A nanobody against a Croceitalea response regulator

The surface this nanobody covered, on a two-component response regulator from Croceitalea, centred on a helix with exposed hydrophobic side chains followed by a pair of lysines. Beside it lay a strand with acidic residues near either end.

The target sequence: MKINKVYIIDDDLITQFGIKKLLSRVDPDCEVLQFENGKTALSGILADMEKDALPNVLFLDINMPIMDGWQFLEELVKLPIAQKLLINILTSSIDKYDQMKWKEYKMKSHHIIKYDNKPIYQIDIEQLLSVNIAS

The starting nanobody: EVQLQESGGGLVQAGGSLRLSCAASGSSRTIAAAGWYRQAPGKQREVVAVIRNDGRARYVDSVKGRFTISRDNAKNTVYLQMNSLKPEDTAVYYCNVDIDGRRGTDEWGKGTLVTVSS

Backbone model:
């Protein structure tokens, strides 16, 4: 997969720094934008829609202040975005509620929505980024 | 091109303290974020602490209350103060920095060895 732009949407500085570091190894030329809540990330999406410059990949934490990850995802799937985005949902728990919400959004959105647990060190970023979005 | 040099490691008894330094040179004078990692023998390199340019810091649970990350922007230097050291803190310690804020870097230094004896 060729990645042009990535959003990291997470209020955890360790996760932010870690993902950015892994991206520098895998694709040092991609643009990375960092957001610490869903509201600023949504504003970023709206601005990038107007520029025809949407991200290919989003790392989306659930537990964030102001607008959490489920609230952000609800607003995102309402937007008229024709291209498929790869959305990797990050959570610190394996509870049944979060798994049900993930499956709900997978079924009602054309975006590729994955679900991974924190800490991210158990996530193979290279494997995630090898997904062919165009398929 | 960021070049990183870690220093300050050594042999210390359990309960002791060490201060690690990481000098960043070769590019932008602004460090947007910095982190310390460690790698114990036979284990993966793991994050220990991160700090942003606004001074906010975060720590993994195993070092909270014992380690403090800090920075000196005038010197482009990042520090890790390690107190109440335990044998399980034995590792090679590496720093890494995010200079651009929009692009990461995968440059690593040689690290500095910390050995904590019981």
């Amino acid at each position: 997969m060729k990645i042009n732009k990535v959003y990291i949407i997470d209020d955890d500085l360790i996760t932010q720094f870690g993902i950015k570091k892994l991206l520098s190894r895998v694709d040092p030329d991609c643009e990375v934008l960092q957001f610490e809540n869903g509201k600023t990330a949504l504003s970023g999406i709206l601005a990038d829609m107007e520029k025809d410059a949407l991200p290919n990949v989003l790392f989306l934490d659930i537990n964030m202040p102001i607008m959490d990850g489920w609230q952000f995802l609800e607003e995102l799937v309402k937007l008229p975005i024709a291209q498929k985005l790869l959305i990797n949902i990050l959570t610190s728990s394996i509870d049944k509620y979060d798994q049900m919400k993930w499956k709900e959004y997978k079924m009602k959105s054309h975006h590729i929505i994955k679900y991974d647990n924190k800490p991210i060190y158990q996530i193979d970023i290279e494997q995630l980024l090898s997904v062919n979005i165009a398929s | 091109e960021v070049q990183l040099q870690e220093s300050g490691g050594g042999l210390v008894q359990a309960g002791g303290s060490l201060r690690l330094s990481c000098a960043a040179s070769g590019s932008s004078r602004t460090i947007a974020a910095a982190g310390w990692y460690r790698q114990a023998p036979g284990k993966q390199r793991e994050v220990v602490a991160v700090i942003r340019n606004d001074g906010r810091a975060r720590y993994v649970d195993s070092v909270k209350g014992r380690f403090t990350i800090s920075r000196d922007n005038a010197k482009n230097t990042v520090y890790l103060q390690m107190n109440s050291l335990k044998p399980e803190d034995t590792a090679v310690y590496y720093c890494n920095v995010d200079i651009d804020g929009r692009r990461g870097t995968d440059e690593w230094g040689k690290g500095t060895l910390v050995t904590v004896s019981s």

All the structures here were predicted by computer, and every outcome was calculated from the modelled interface rather than measured. Residues were numbered sequentially along each chain, without an antibody numbering scheme.

At the start, the binder's CDR1, CDR2 and nearby framework covered target Leu13, Ile14 and Phe17, while CDR3 reached target Lys20, Lys21 and the strand. Each candidate was made from the best design so far, called the reference, and compared with it.

1. The first candidate carried D98E, lengthening a CDR3 aspartate that lay against target Lys20 and formed a salt bridge with it. Computed binding went down, and the nanobody could not be placed reliably. Since the charge was unchanged, the extra length may have fitted poorly in this loop.

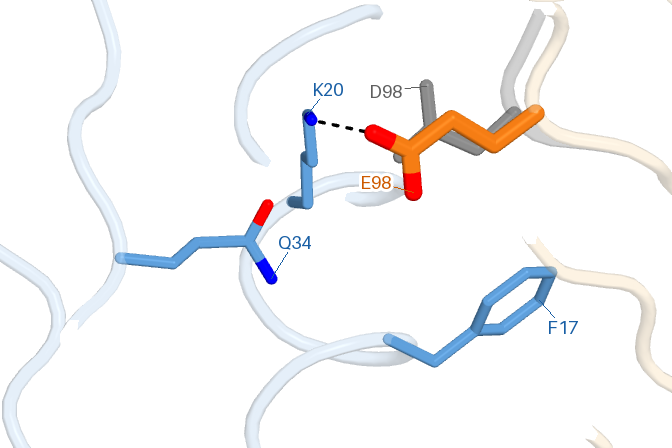
D98E, with the old side chain in gray, the new one in orange, and target Phe17, Lys20 and Gln34 in blue. Here and below, any dashes link polar atoms that lie close in one sampled model; some don't hold up in repeat predictions, and the text doesn't count them.

2. R102T replaced a CDR3 arginine that had a salt bridge to target Glu31 and a backbone-to-backbone hydrogen bond with target Val32. Computed binding held about level, and the reference stayed. Threonine made neither contact and only grazed target Lys20, which suggested that those links contributed little overall.

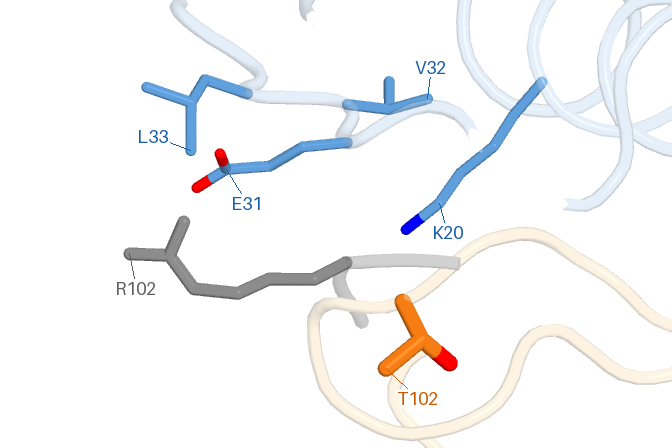
R102T beside target Lys20, Glu31, Val32 and Leu33.

3. D98Y put an aromatic ring in place of the aspartate paired with target Lys20. Computed binding fell. No dependable pose emerged, but giving up a negative charge beside the lysine was a plausible cost.

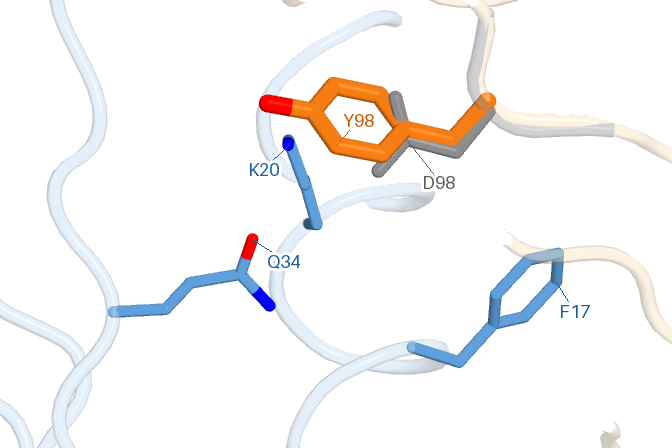
D98Y overlaid on the reference pose, with target Phe17, Lys20 and Gln34.

4. T105R changed a CDR3 threonine whose backbone hydrogen-bonded to target Lys21. Computed binding dropped sharply, and the pose became uncertain. With the loop arranged as it then was, arginine may have brought its positive charge too near that lysine.

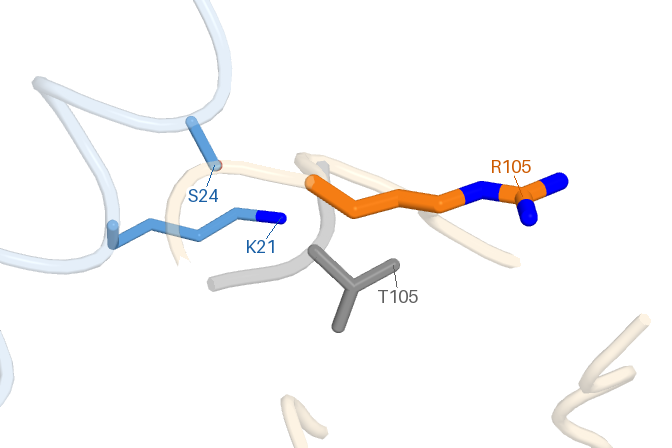
T105R overlaid on the reference pose, with target Lys21 and Ser24.

5. G104P replaced a CDR3 glycine that only brushed target Lys20 and Ser24. Computed binding went up, and this candidate became the reference. Proline nestled against target Leu23, Ser24, Pro28, Cys30 and Val32, although binder Asp98 and Asp106 lost their packing against target Lys20 and Arg25, respectively. The ring probably filled space between helix and strand while stiffening a flexible loop.

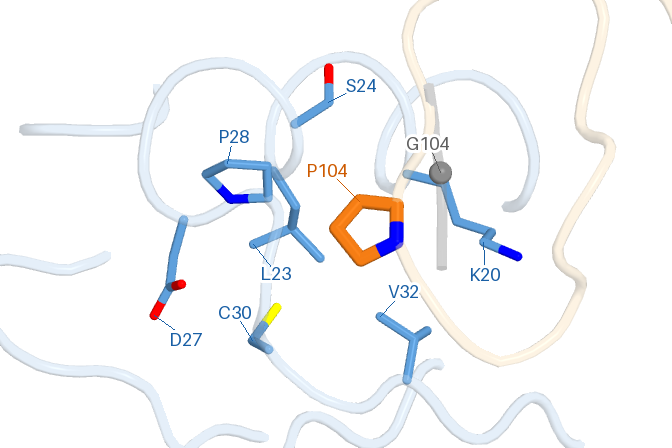
G104P among target Leu23, Ser24, Pro28, Cys30 and Val32.

6. N96K altered the base of CDR3, where asparagine touched target Phe17 and Lys21 and hydrogen-bonded to the latter. The result was a steep fall in computed binding, with no trustworthy pose. A lysine side chain cannot accept a hydrogen bond, and it would likely have repelled the target's lysine.

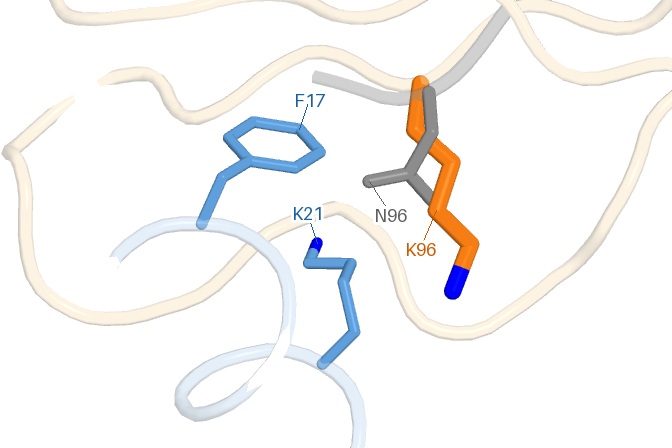
N96K overlaid on the reference pose, with target Phe17 and Lys21.

7. R102S shortened the arginine linked to target Glu31 and Val32. Computed binding was essentially unchanged, and the mutation was not kept. Serine preserved the backbone bond to Val32 without the salt bridge, again suggesting that this charge pair was dispensable.

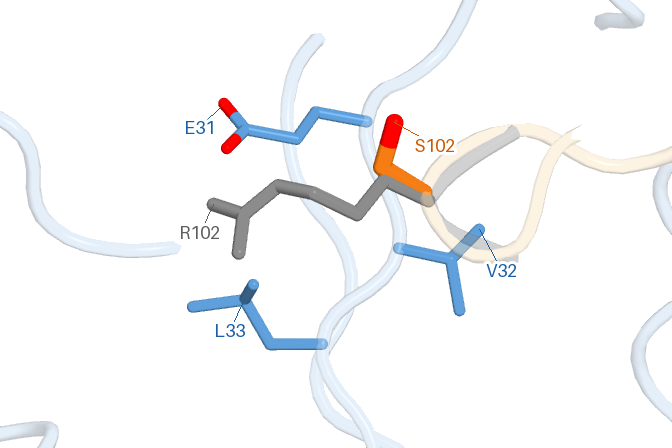
R102S alongside target Glu31, Val32 and Leu33.

8. D98E was made on the reference containing Pro104, where the aspartate still had its salt bridge to target Lys20. Computed binding rose, and the mutation was carried forward. Glutamate bridged to both target Lys20 and Lys21 and rested against Phe17 and Lys20, while a salt bridge from binder Arg58 to target Asp12 was lost. Only the proline distinguished this candidate from the first, so it had probably positioned the loop where a longer acid could reach both lysines.

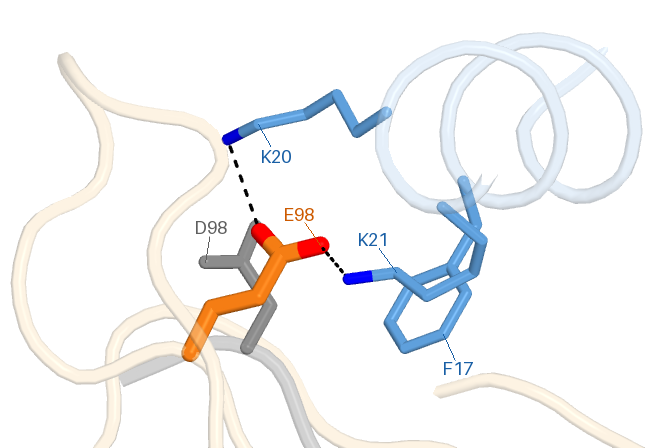
D98E with target Phe17, Lys20 and Lys21.

9. G101E added an acidic side chain to a CDR3 glycine whose backbone hydrogen-bonded to target Lys20. Computed binding went down. That bond survived, and the backbone of binder Thr105 gained one to target Lys21, but the glutamate formed no salt bridge. These contacts did not explain the decline.

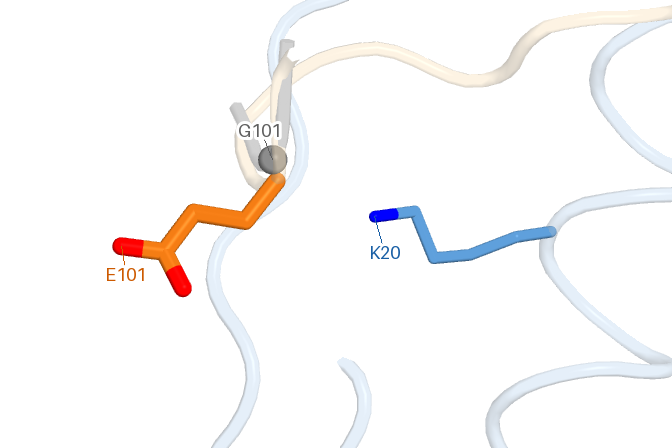
G101E next to target Lys20.

10. N96Y substituted tyrosine for the asparagine that sat against target Phe17 and hydrogen-bonded to Lys21. Computed binding plunged. The pose was too uncertain to read contacts from, though the ring may have been too large for this spot.

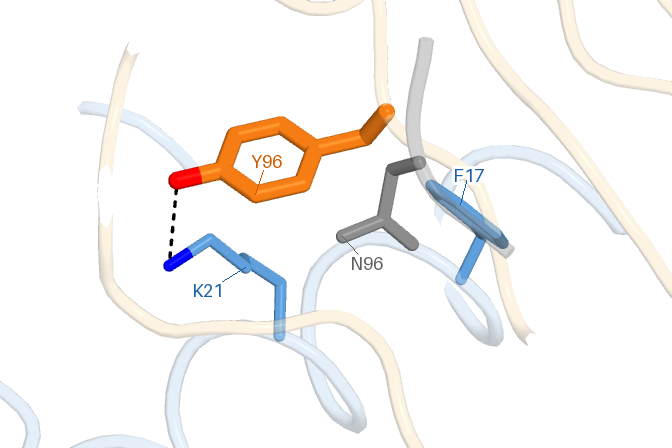
N96Y with target Phe17 and Lys21.

11. G101V placed a branched hydrophobic residue at the glycine whose backbone held target Lys20. This lowered computed binding, even though the hydrogen bond remained. With both glutamate and valine faring worse, the trouble seemed to lie in having a side chain at all.

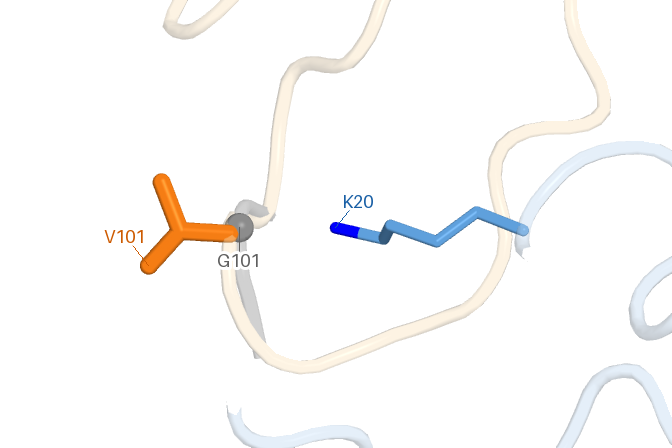
G101V near target Lys20.

12. G101P exchanged that same glycine, with its backbone link to target Lys20, for proline. Down went computed binding, once more with the link intact. Glycine can adopt backbone angles that other residues find costly, and a need for such a turn would fit all three substitutions.

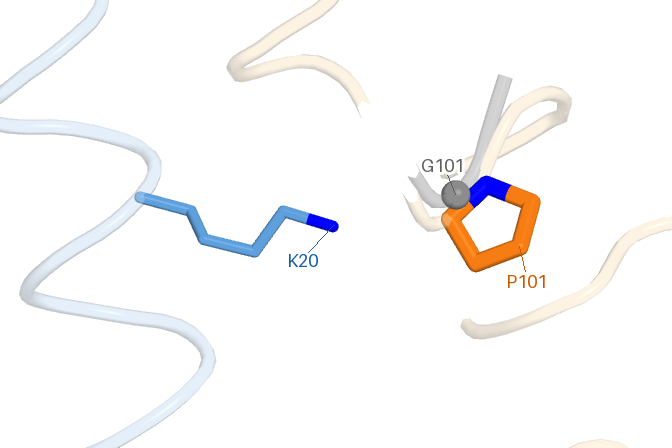
G101P beside target Lys20.

13. G35M introduced methionine at a CDR1 glycine that made only glancing contact with target Phe17. Computed binding fell a long way. Methionine did pack against Phe17, but binder Tyr37 lost its contact with that ring, and binder Glu98 no longer packed against target Lys20. The added bulk apparently disrupted neighbours that already fitted well.

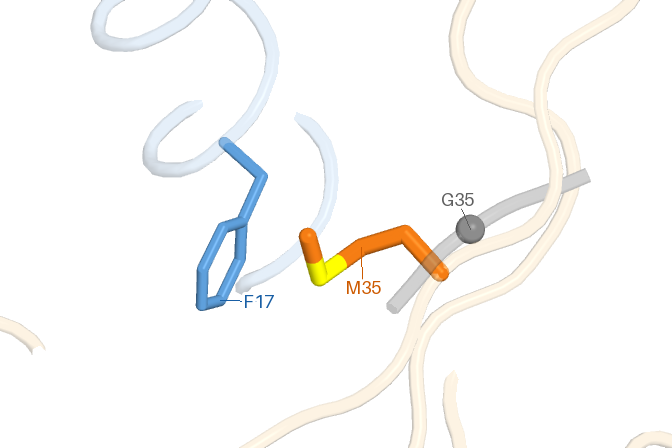
G35M with target Phe17.

14. E98I swapped in isoleucine for the glutamate that touched target Phe17 and paired with Lys20 and Lys21. Computed binding went down heavily, and no reliable placement was found. As with tyrosine here, an uncharged side chain presumably left the lysines short of an acidic partner.

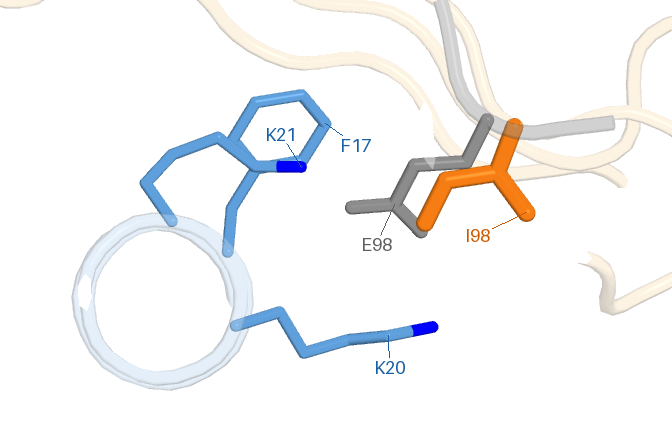
E98I overlaid on the reference pose, with target Phe17, Lys20 and Lys21.

15. T105R was made with binder Pro104 and Glu98 in place. The threonine now formed two hydrogen bonds to the backbone of target Pro28, one through its own backbone and one through its side chain. Computed binding went up, giving a new reference. Arginine kept the backbone bond, lay against Pro28 and formed a salt bridge with target Asp29. The earlier mutations had apparently moved this position from beside a lysine to within reach of an acid, which would explain the reversal from candidate 4.

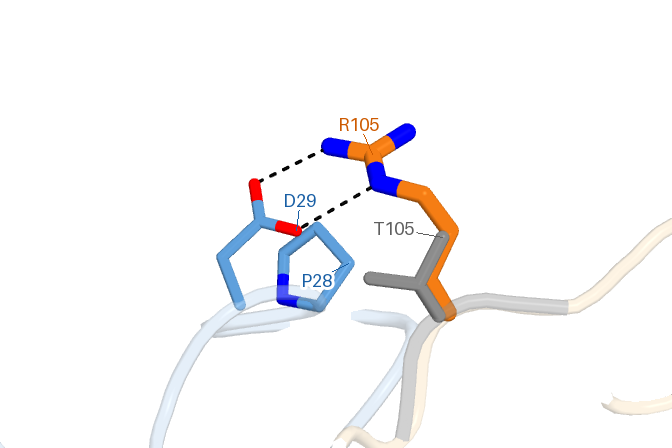
T105R alongside target Pro28 and Asp29.

16. N96H replaced the asparagine that contacted target Phe17 and hydrogen-bonded to Lys21. A large drop in computed binding followed. Histidine touched both residues but lacked the hydrogen bond, and binder Glu98 and Asp106 lost their salt bridges to Lys21. Binder Tyr37 and Trp108 gained packing against that lysine, and Asp106 gained a hydrogen bond to target Ser24, but these evidently did not compensate. The small, neutral asparagine probably supported a polar network that none of its larger replacements could preserve.

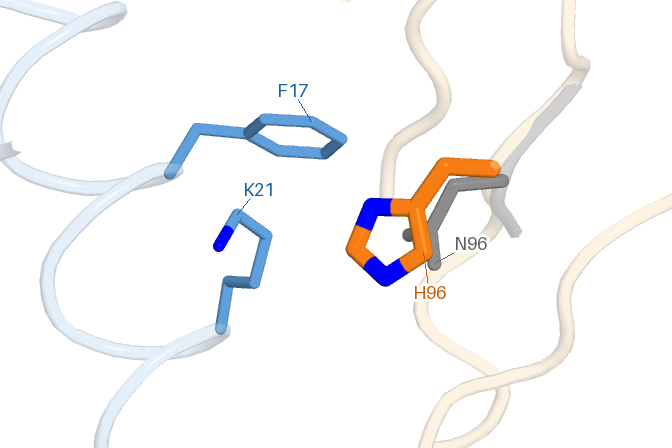
N96H with target Phe17 and Lys21.

The best design was candidate 15, combining G104P, D98E and T105R, and its computed binding was far above that of the starting nanobody.

Its sequence: EVQLQESGGGLVQAGGSLRLSCAASGSSRTIAAAGWYRQAPGKQREVVAVIRNDGRARYVDSVKGRFTISRDNAKNTVYLQMNSLKPEDTAVYYCNVEIDGRRPRDEWGKGTLVTVSS

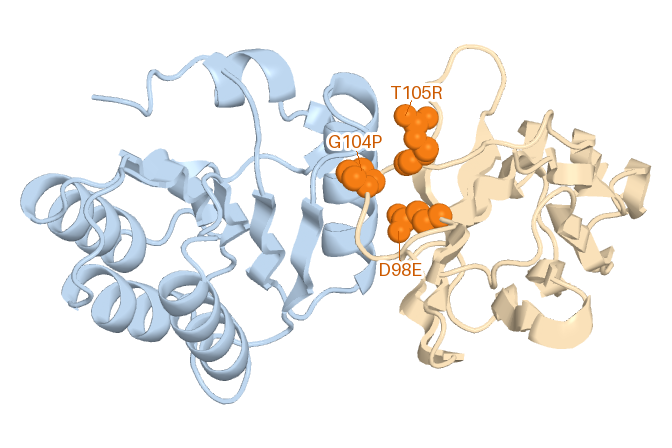
The whole final complex, with the target in pale blue, the binder in pale orange and the side chains that differ from the start as orange spheres.

Taken together, the predictions favored a binder that covered target Leu13, Ile14 and Phe17. Binder Ala33, Tyr37, Val50, Arg52, Arg56 and Arg58 supplied that cover, with the last two also pairing with target Glu36 and Asp12 in the final model, although none of the six was mutated. Around target Lys20 and Lys21, the preferred binder residues were asparagine at 96, an acid at 98 and glycine at 101. Proline at 104 suited the space between helix and strand. Glutamate at 98 was favored once that proline was present, and arginine at 105, reaching target Asp29, once both were. Binder position 102 tolerated small polar residues.

The predictions argued against bulk at binder position 35, larger residues at 96, uncharged residues at 98, any of the side chains tried at 101, and positive charge directed toward the target's lysine pair.